# Side-chain preferences of a nanobody against a TfoX N-terminal domain protein

The target is a bacterial protein containing a TfoX N-terminal domain. The site considered here combines several strand residues with neighbouring loops rich in lysine and methionine. The binder is a nanobody (VHH) of 122 residues.

Target sequence: MWEERLKIFDAIVAKCPRFERKGKSMIYTSANGHMFGLLNKAGEIGFRYSKEVQENYIKEFNSDYYKSYGAVMKGYVLIPSNMLTDLDKLAEYLNESYDYVMSLPPK

Starting nanobody: EVKLVESGGGLVQPGGSLRLSCAASGFTFSSALLAWYRQTPGKQRDLVADIDIAGNANYGDSVKGRFTISRDNTKNTVYLQMNSLKPEDTAVYYCTAVEPENYGTLTLTESWGQGTQVTVSS

Structures and binding outcomes alike are a model's in silico predictions, not measurements. Numbering is sequential along each chain and follows no antibody scheme. Each round mutates the incumbent, meaning the best design so far, and is judged against it.

In the starting complex, the nanobody's CDR2 and nearby framework meet the target loop at Gly23, Lys24 and Ser25. CDR3 lies across the target's strand residues Tyr28, Ser30 and Met35 and reaches a second target loop, from Tyr69 to Lys74.

## CDR3 and the methionine-rich surface

In the first round, the Leu108Glu variant is predicted to bind more weakly than the starting design. Leu108 of CDR3 rests against target Met26, Met35, Tyr69 and Met73, and shares a backbone hydrogen bond with Met35. The glutamate variant cannot be placed reliably, plausibly because a carboxylate is costly to bury among these largely nonpolar side chains. Leucine stays.

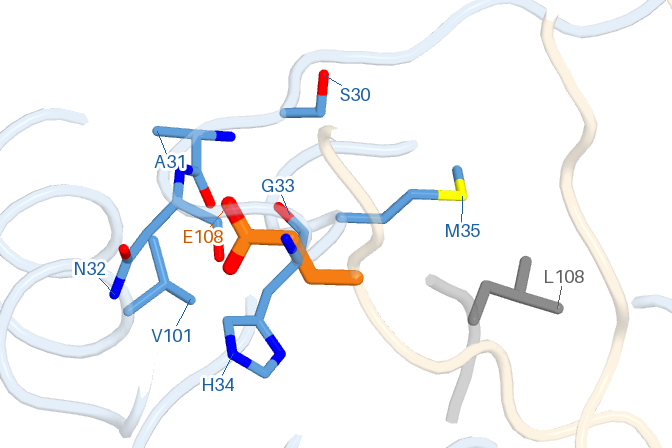
Leu108Glu is laid onto the earlier pose near target Ser30, His34 and Met35, with the old side chain gray, the new one orange and target residues blue. The close-ups each come from a single predicted structure, whose polar contacts are dashed; the discussion ignores those that don't recur across predictions.

Under Thr105Leu, the interface is predicted to become much stronger. Threonine at this CDR3 position touches only target Lys74, whereas leucine also reaches Val72. The larger, nonpolar side chain probably covers the valine and the aliphatic stem of the lysine more effectively. This variant becomes the incumbent.

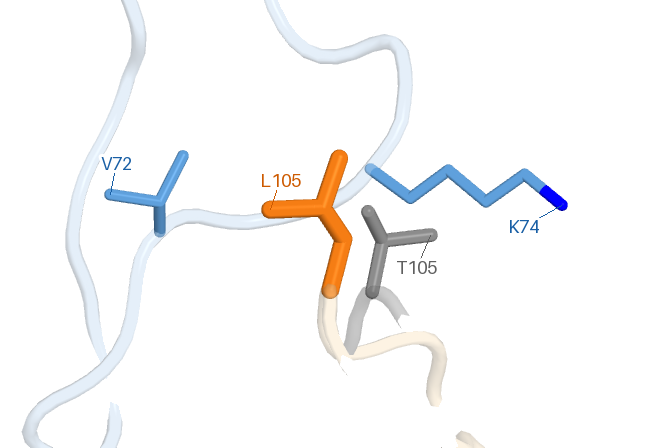
Thr105Leu is shown with target Val72 and Lys74.

The binder is next altered by Leu106Tyr/Thr109Leu, and its modelled grip loosens greatly. In the incumbent, Leu106 sits against target Tyr69, Ala71 and Met73 while its backbone pairs with Val72 and Lys74, and binder Thr109 leans on target Lys107. The variant has no dependable bound arrangement. Tyrosine may crowd the paired backbones, but the two mutations cannot be judged separately, and neither is kept.

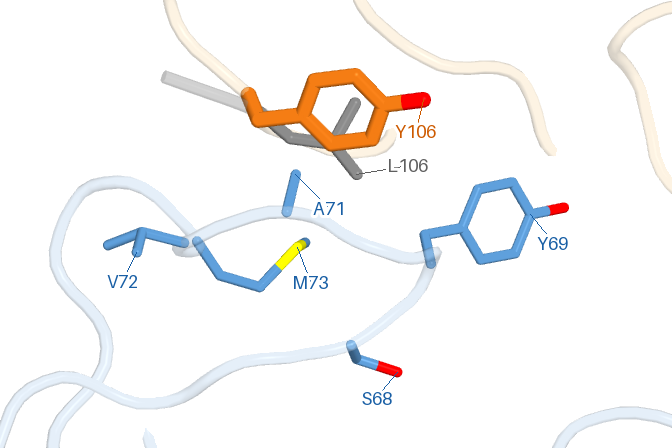
Leu106Tyr is shown with target Tyr69, Ala71, Val72 and Met73.

## CDR2 beside the lysine loop

The binder bearing Asn58Asp is predicted to underperform the incumbent by a wide margin. Asn58 of CDR2 lies against target Lys24 and hydrogen-bonds to Ser25. An acid might seem suited to a neighbouring lysine, yet no convincing complex emerges. One possibility is that the new charge sits too near the binder's own Asp50, which engages the same target residues.

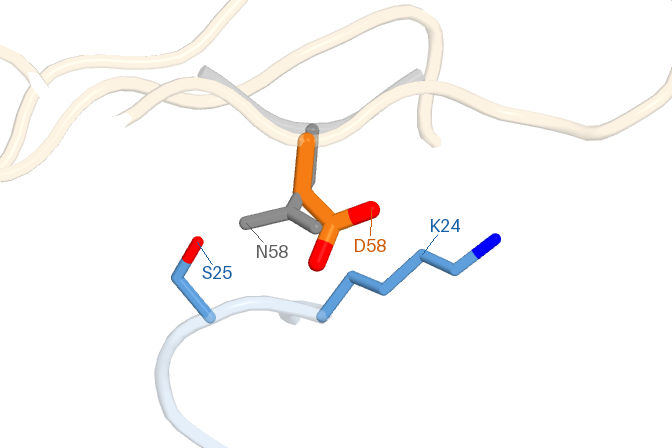
Asn58Asp is shown with target Lys24 and Ser25.

## The rim and centre of the CDR3 contact

Asn102Arg is predicted to improve binding. Asn102 of CDR3 makes no lasting contact with the target, and arginine only grazes target Ala71. So marginal a contact does not explain the gain. The mutation is carried forward alongside Leu105.

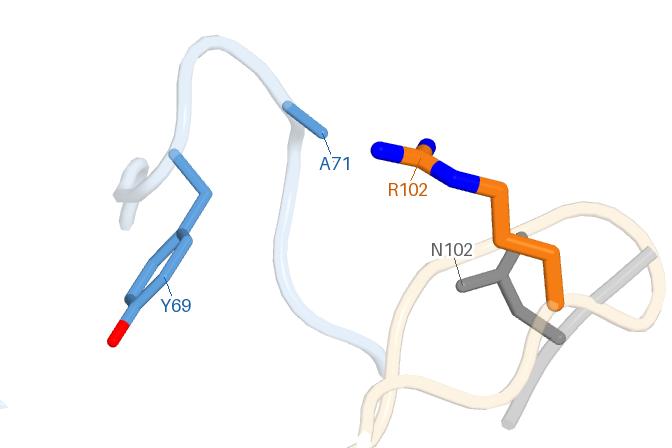
Asn102Arg is shown with target Tyr69 and Ala71.

Against the incumbent, Leu106Lys/Leu108Lys loses heavily on computed binding. Between them, these leucines cover target Met26, Met35, Ala71 and Met73, and with lysines in their place the binder finds no settled position. Burying charge on this nonpolar surface is the probable cost, although the share of each mutation is unknown.

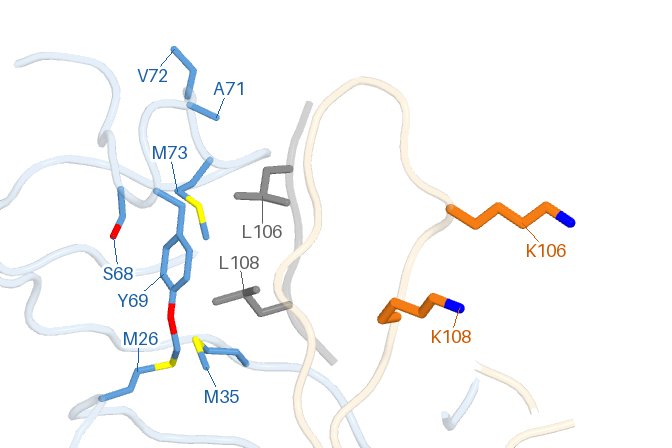
Leu106Lys/Leu108Lys is laid onto the earlier pose near target Met26, Met35, Ala71 and Met73.

The Tyr103Ser/Leu108Tyr variant is expected to bind far more strongly than the incumbent. Binder position 103 has no persistent target contact before or after. Tyr108 keeps leucine's contacts with target Met26, Met35 and Met73 and its backbone bond to Met35, while binder Val98 loses touch with Met26. Aromatic rings often pack well against methionine, which may matter here, but this round alone cannot credit either mutation. Both enter the incumbent.

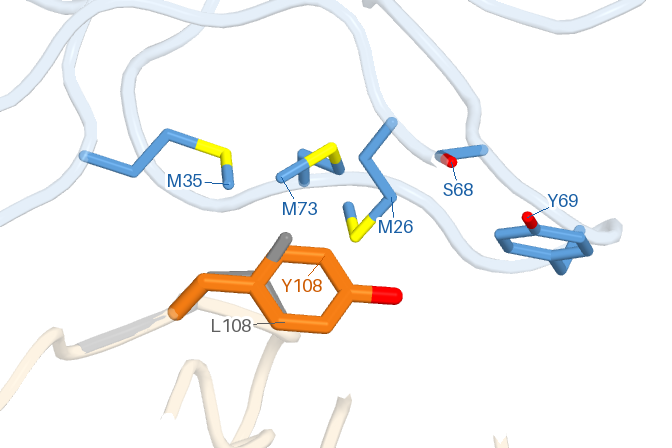
Leu108Tyr is shown with target Met26, Met35, Tyr69 and Met73.

Under Thr107Ala, the interface is expected to become neither stronger nor weaker. Thr107 rests on target Lys74, whereas alanine merely brushes Lys74 and Arg48. The threonine side chain therefore seems to add little, despite lying in the middle of the contacting CDR3 segment. The incumbent is unchanged.

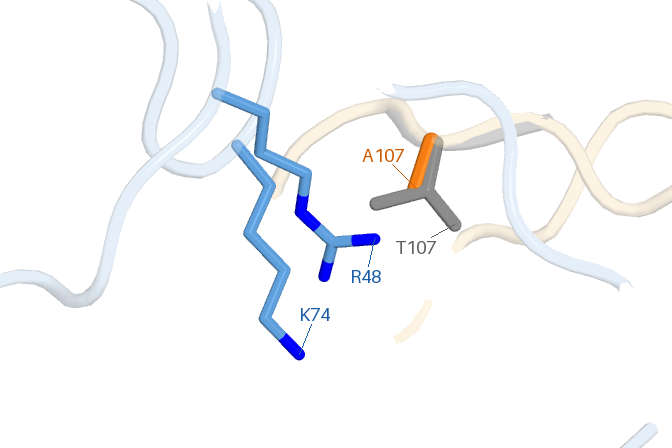
Thr107Ala is shown with target Arg48 and Lys74.

## The polar contacts of CDR2 and CDR3

The binder is altered by Asp50Tyr/Glu110Trp, and its predicted grip becomes far looser. Asp50 of CDR2 hydrogen-bonds to the backbone of target Lys24 and Ser25 and to the serine side chain. Glu110 of CDR3 forms a salt bridge with target Lys22 and hydrogen bonds with Tyr28 and Ser30. The variant cannot be positioned with confidence, presumably because bulky aromatics cannot reproduce these carboxylate networks.

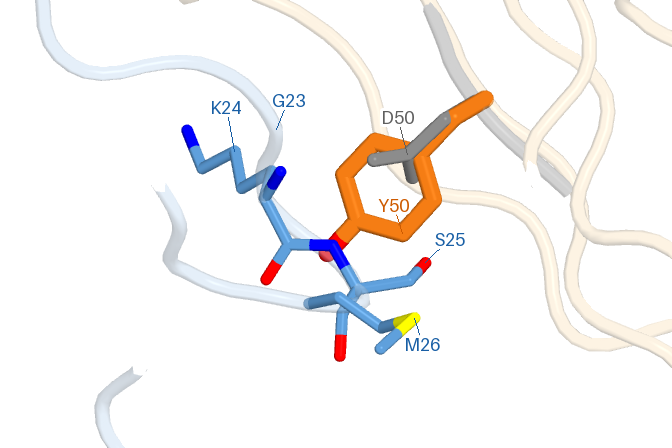
Asp50Tyr is laid onto the earlier pose near target Gly23, Lys24, Ser25 and Met26.

The binder bearing Glu110Arg falls far below the incumbent in computed binding. No reliable complex is obtained. Arginine would replace the salt bridge to target Lys22 with a like charge, and it is poorly equipped to accept hydrogen bonds from Tyr28 and Ser30. This single mutation suggests that Glu110 matters in its own right.

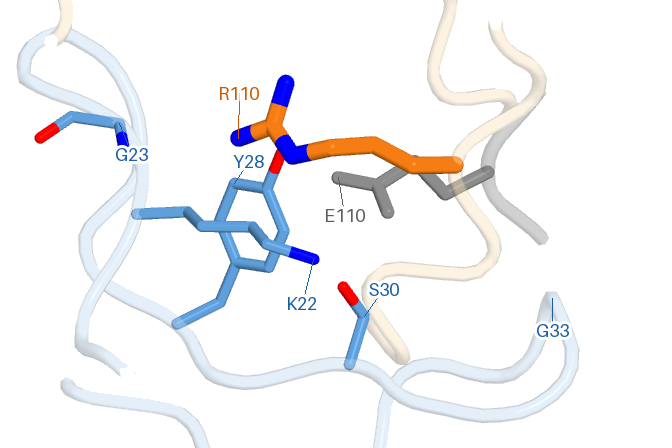
Glu110Arg is laid onto the earlier pose near target Lys22, Tyr28 and Ser30.

## The methionine cluster and its flanking loops

Tyr108Leu is predicted to impair binding. The restored leucine keeps the backbone bond to target Met35 and touches Met35, Tyr69 and Met73, but lacks tyrosine's contact with Met26. Because binder Ser103 remains, this round isolates a benefit of Tyr108, whose ring may span the methionines more fully. It leaves open whether the serine also helps.

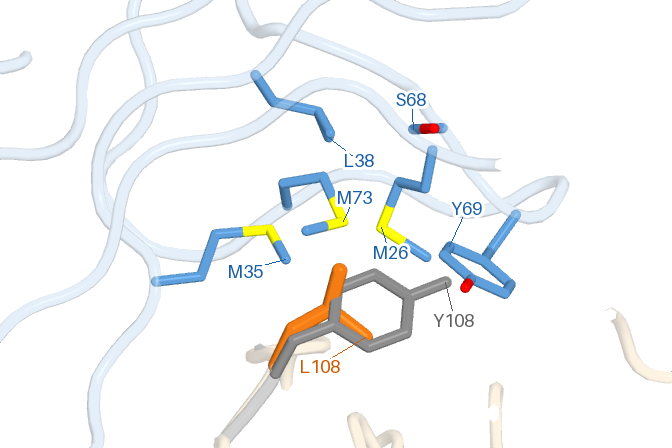
Tyr108Leu is shown with target Met26, Met35, Tyr69 and Met73.

Against the incumbent, Asn58Arg roughly ties on modelled binding. Arginine still lies along target Lys24 but gives up the hydrogen bond to Ser25. That bond appears dispensable, and even a positive charge is tolerated beside the lysine. Asn58 is retained.

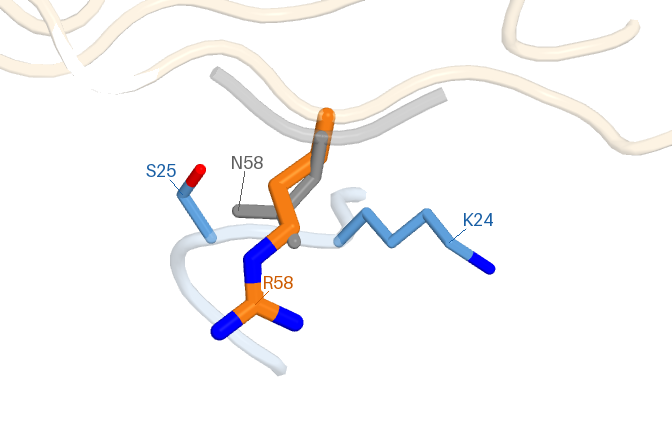
Asn58Arg is shown with target Lys24 and Ser25.

The Asp50Glu/Leu106Gln variant is expected to show weaker binding than the incumbent. Both new residues preserve their predecessors' contacts. Elsewhere, binder Asp61 gains a salt bridge to target Lys24, binder Leu33 leaves target Met26, and binder Asn58 loses its bond to target Ser25. The longer acid may shift the fit around CDR2, or the polar glutamine may suit target Ala71 and Met73 less well than leucine does. The round cannot distinguish these explanations.

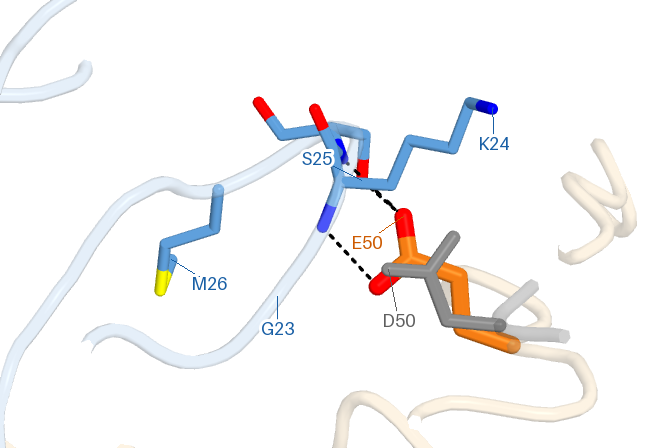
Asp50Glu is shown with target Gly23, Lys24, Ser25 and Met26.

Under Asn58Ala, the modelled interface is about as strong as before. Alanine still touches target Lys24 but cannot bond to Ser25. Binder Asp61 again pairs with target Lys24, and binder Leu33 again parts from target Met26. Since most of the side chain can go without evident cost, position 58 seems not to be an anchor. The incumbent stands.

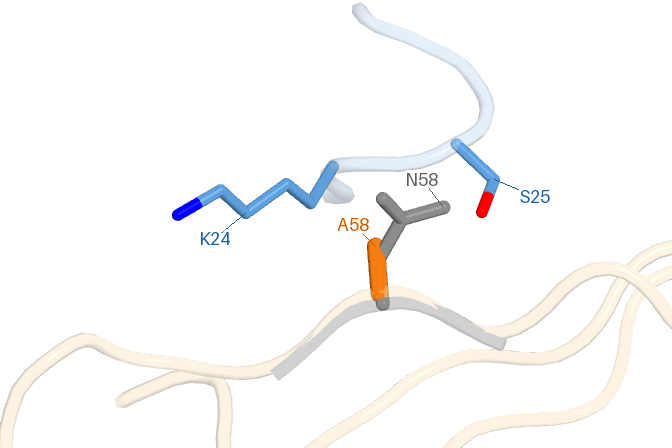
Asn58Ala is shown with target Lys24 and Ser25.

The binder is altered by Asp50Leu, which sharply loosens its predicted grip. Leucine resembles aspartate in shape, but its side chain cannot hydrogen-bond to target Lys24 or Ser25, and the variant has no well-defined placement. The likely reason is that the loop's polar groups would be shielded from water without receiving a partner.

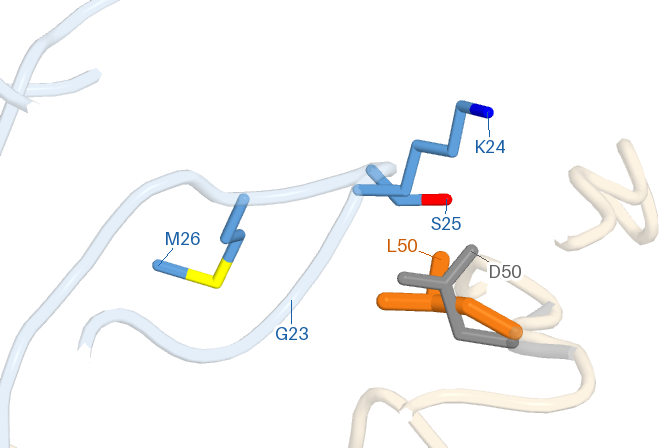
Asp50Leu is laid onto the earlier pose near target Gly23, Lys24, Ser25 and Met26.

The binder bearing Leu106His is expected to perform far worse than the incumbent. Histidine maintains the backbone bonds to target Val72 and Lys74 and the contact with Ala71, but loses Met73. Backbone pairing thus seems insufficient without a side chain that complements the adjacent nonpolar surface.

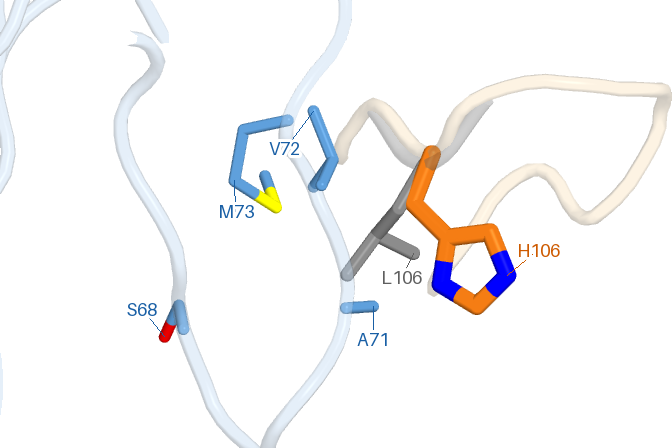
Leu106His is shown with target Ala71, Val72 and Met73.

Asn58Ala/Tyr108Leu is predicted to weaken binding. Ala58 lacks the bond to target Ser25, and Leu108 exchanges target Met26 for Tyr69, while binder Asp61 gains its salt bridge to target Lys24. Alone, the alanine is neutral and the leucine unfavorable, so the loss most plausibly comes from removing the tyrosine.

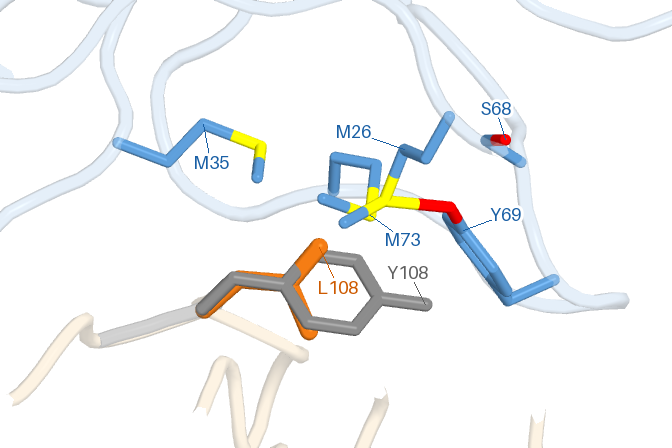
Tyr108Leu is shown among target Met26, Met35, Ser68, Tyr69 and Met73.

Against the incumbent, Leu106Phe loses on computed binding. Phenylalanine still covers target Ala71 and Met73 and keeps the backbone bond to Lys74, but the bond to Val72 disappears. Hydrophobicity alone appears not to be enough, since a rigid ring may displace the backbone where leucine allows both packing and pairing.

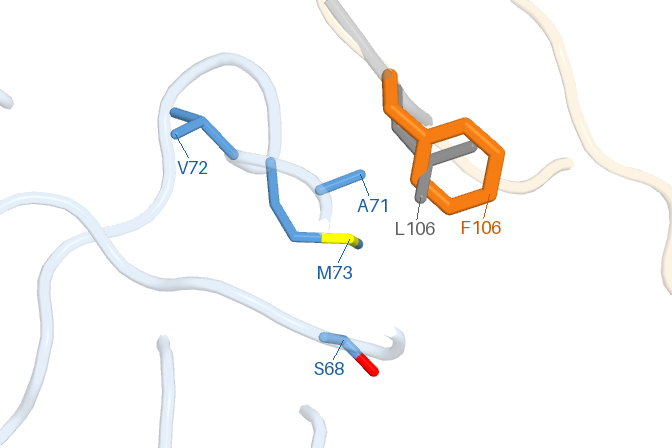
Leu106Phe is shown with target Ala71, Val72 and Met73.

The Asn58Tyr variant is expected to bind on a par with the incumbent. Tyrosine lies against target Lys24 and Ser25 without hydrogen-bonding to the serine, and neighbouring binder Tyr59 loses its backbone bond to Lys24. The added packing may offset these losses, or the position may simply matter little. The mutation is not adopted.

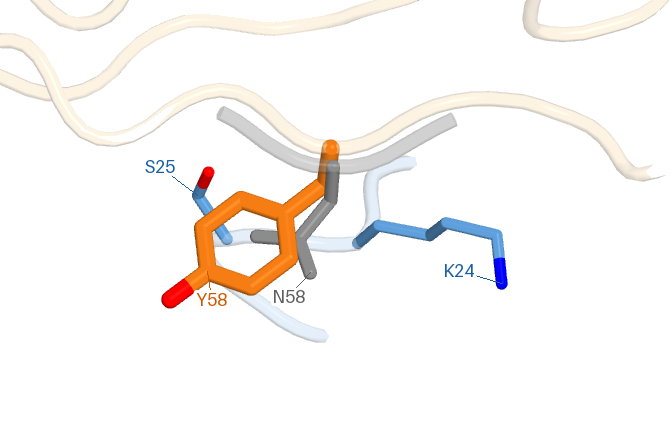
Asn58Tyr is shown with target Lys24 and Ser25.

## The interface as a whole

The best design overall is the incumbent established in the seventh round. It carries Asn102Arg/Tyr103Ser/Thr105Leu/Leu108Tyr, all in CDR3. Its interface is modelled with confidence, and its predicted binding is far better than that of the starting nanobody.

Final nanobody: EVKLVESGGGLVQPGGSLRLSCAASGFTFSSALLAWYRQTPGKQRDLVADIDIAGNANYGDSVKGRFTISRDNTKNTVYLQMNSLKPEDTAVYYCTAVEPERSGLLTYTESWGQGTQVTVSS

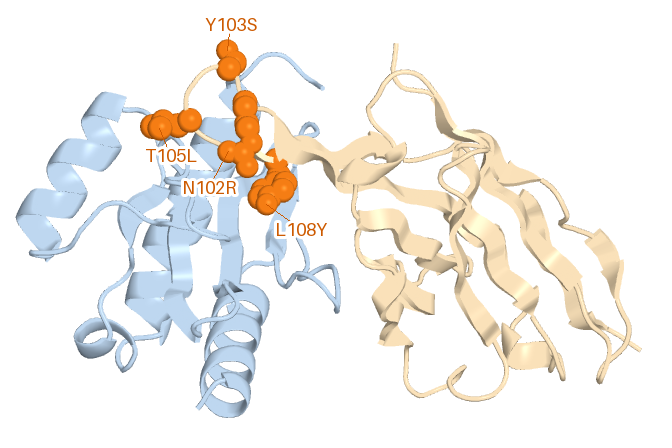
The whole final complex is shown with the target pale blue, the binder pale orange and the side chains that differ from the start as orange spheres.

The predictions favor a binder that combines well-fitted nonpolar packing with acidic anchors. In CDR3, they prefer Leu105 against target Val72 and Lys74, Leu106 against target Ala71 and Met73 with its backbone pairing intact, and Tyr108 across target Met26, Met35 and Met73. The anchors are Asp50, which holds the target loop at Lys24 and Ser25, and Glu110, which engages target Lys22, Tyr28 and Ser30. Binder Arg102 is also favored, for reasons its contacts leave unclear.

The predictions allow latitude at binder position 107, which accepts alanine, and at position 58, which accepts alanine, arginine or tyrosine but not aspartate. They argue against charge at position 108, polar or aromatic replacements for Leu106, a nonpolar residue in place of Asp50, and reversal of the charge on Glu110.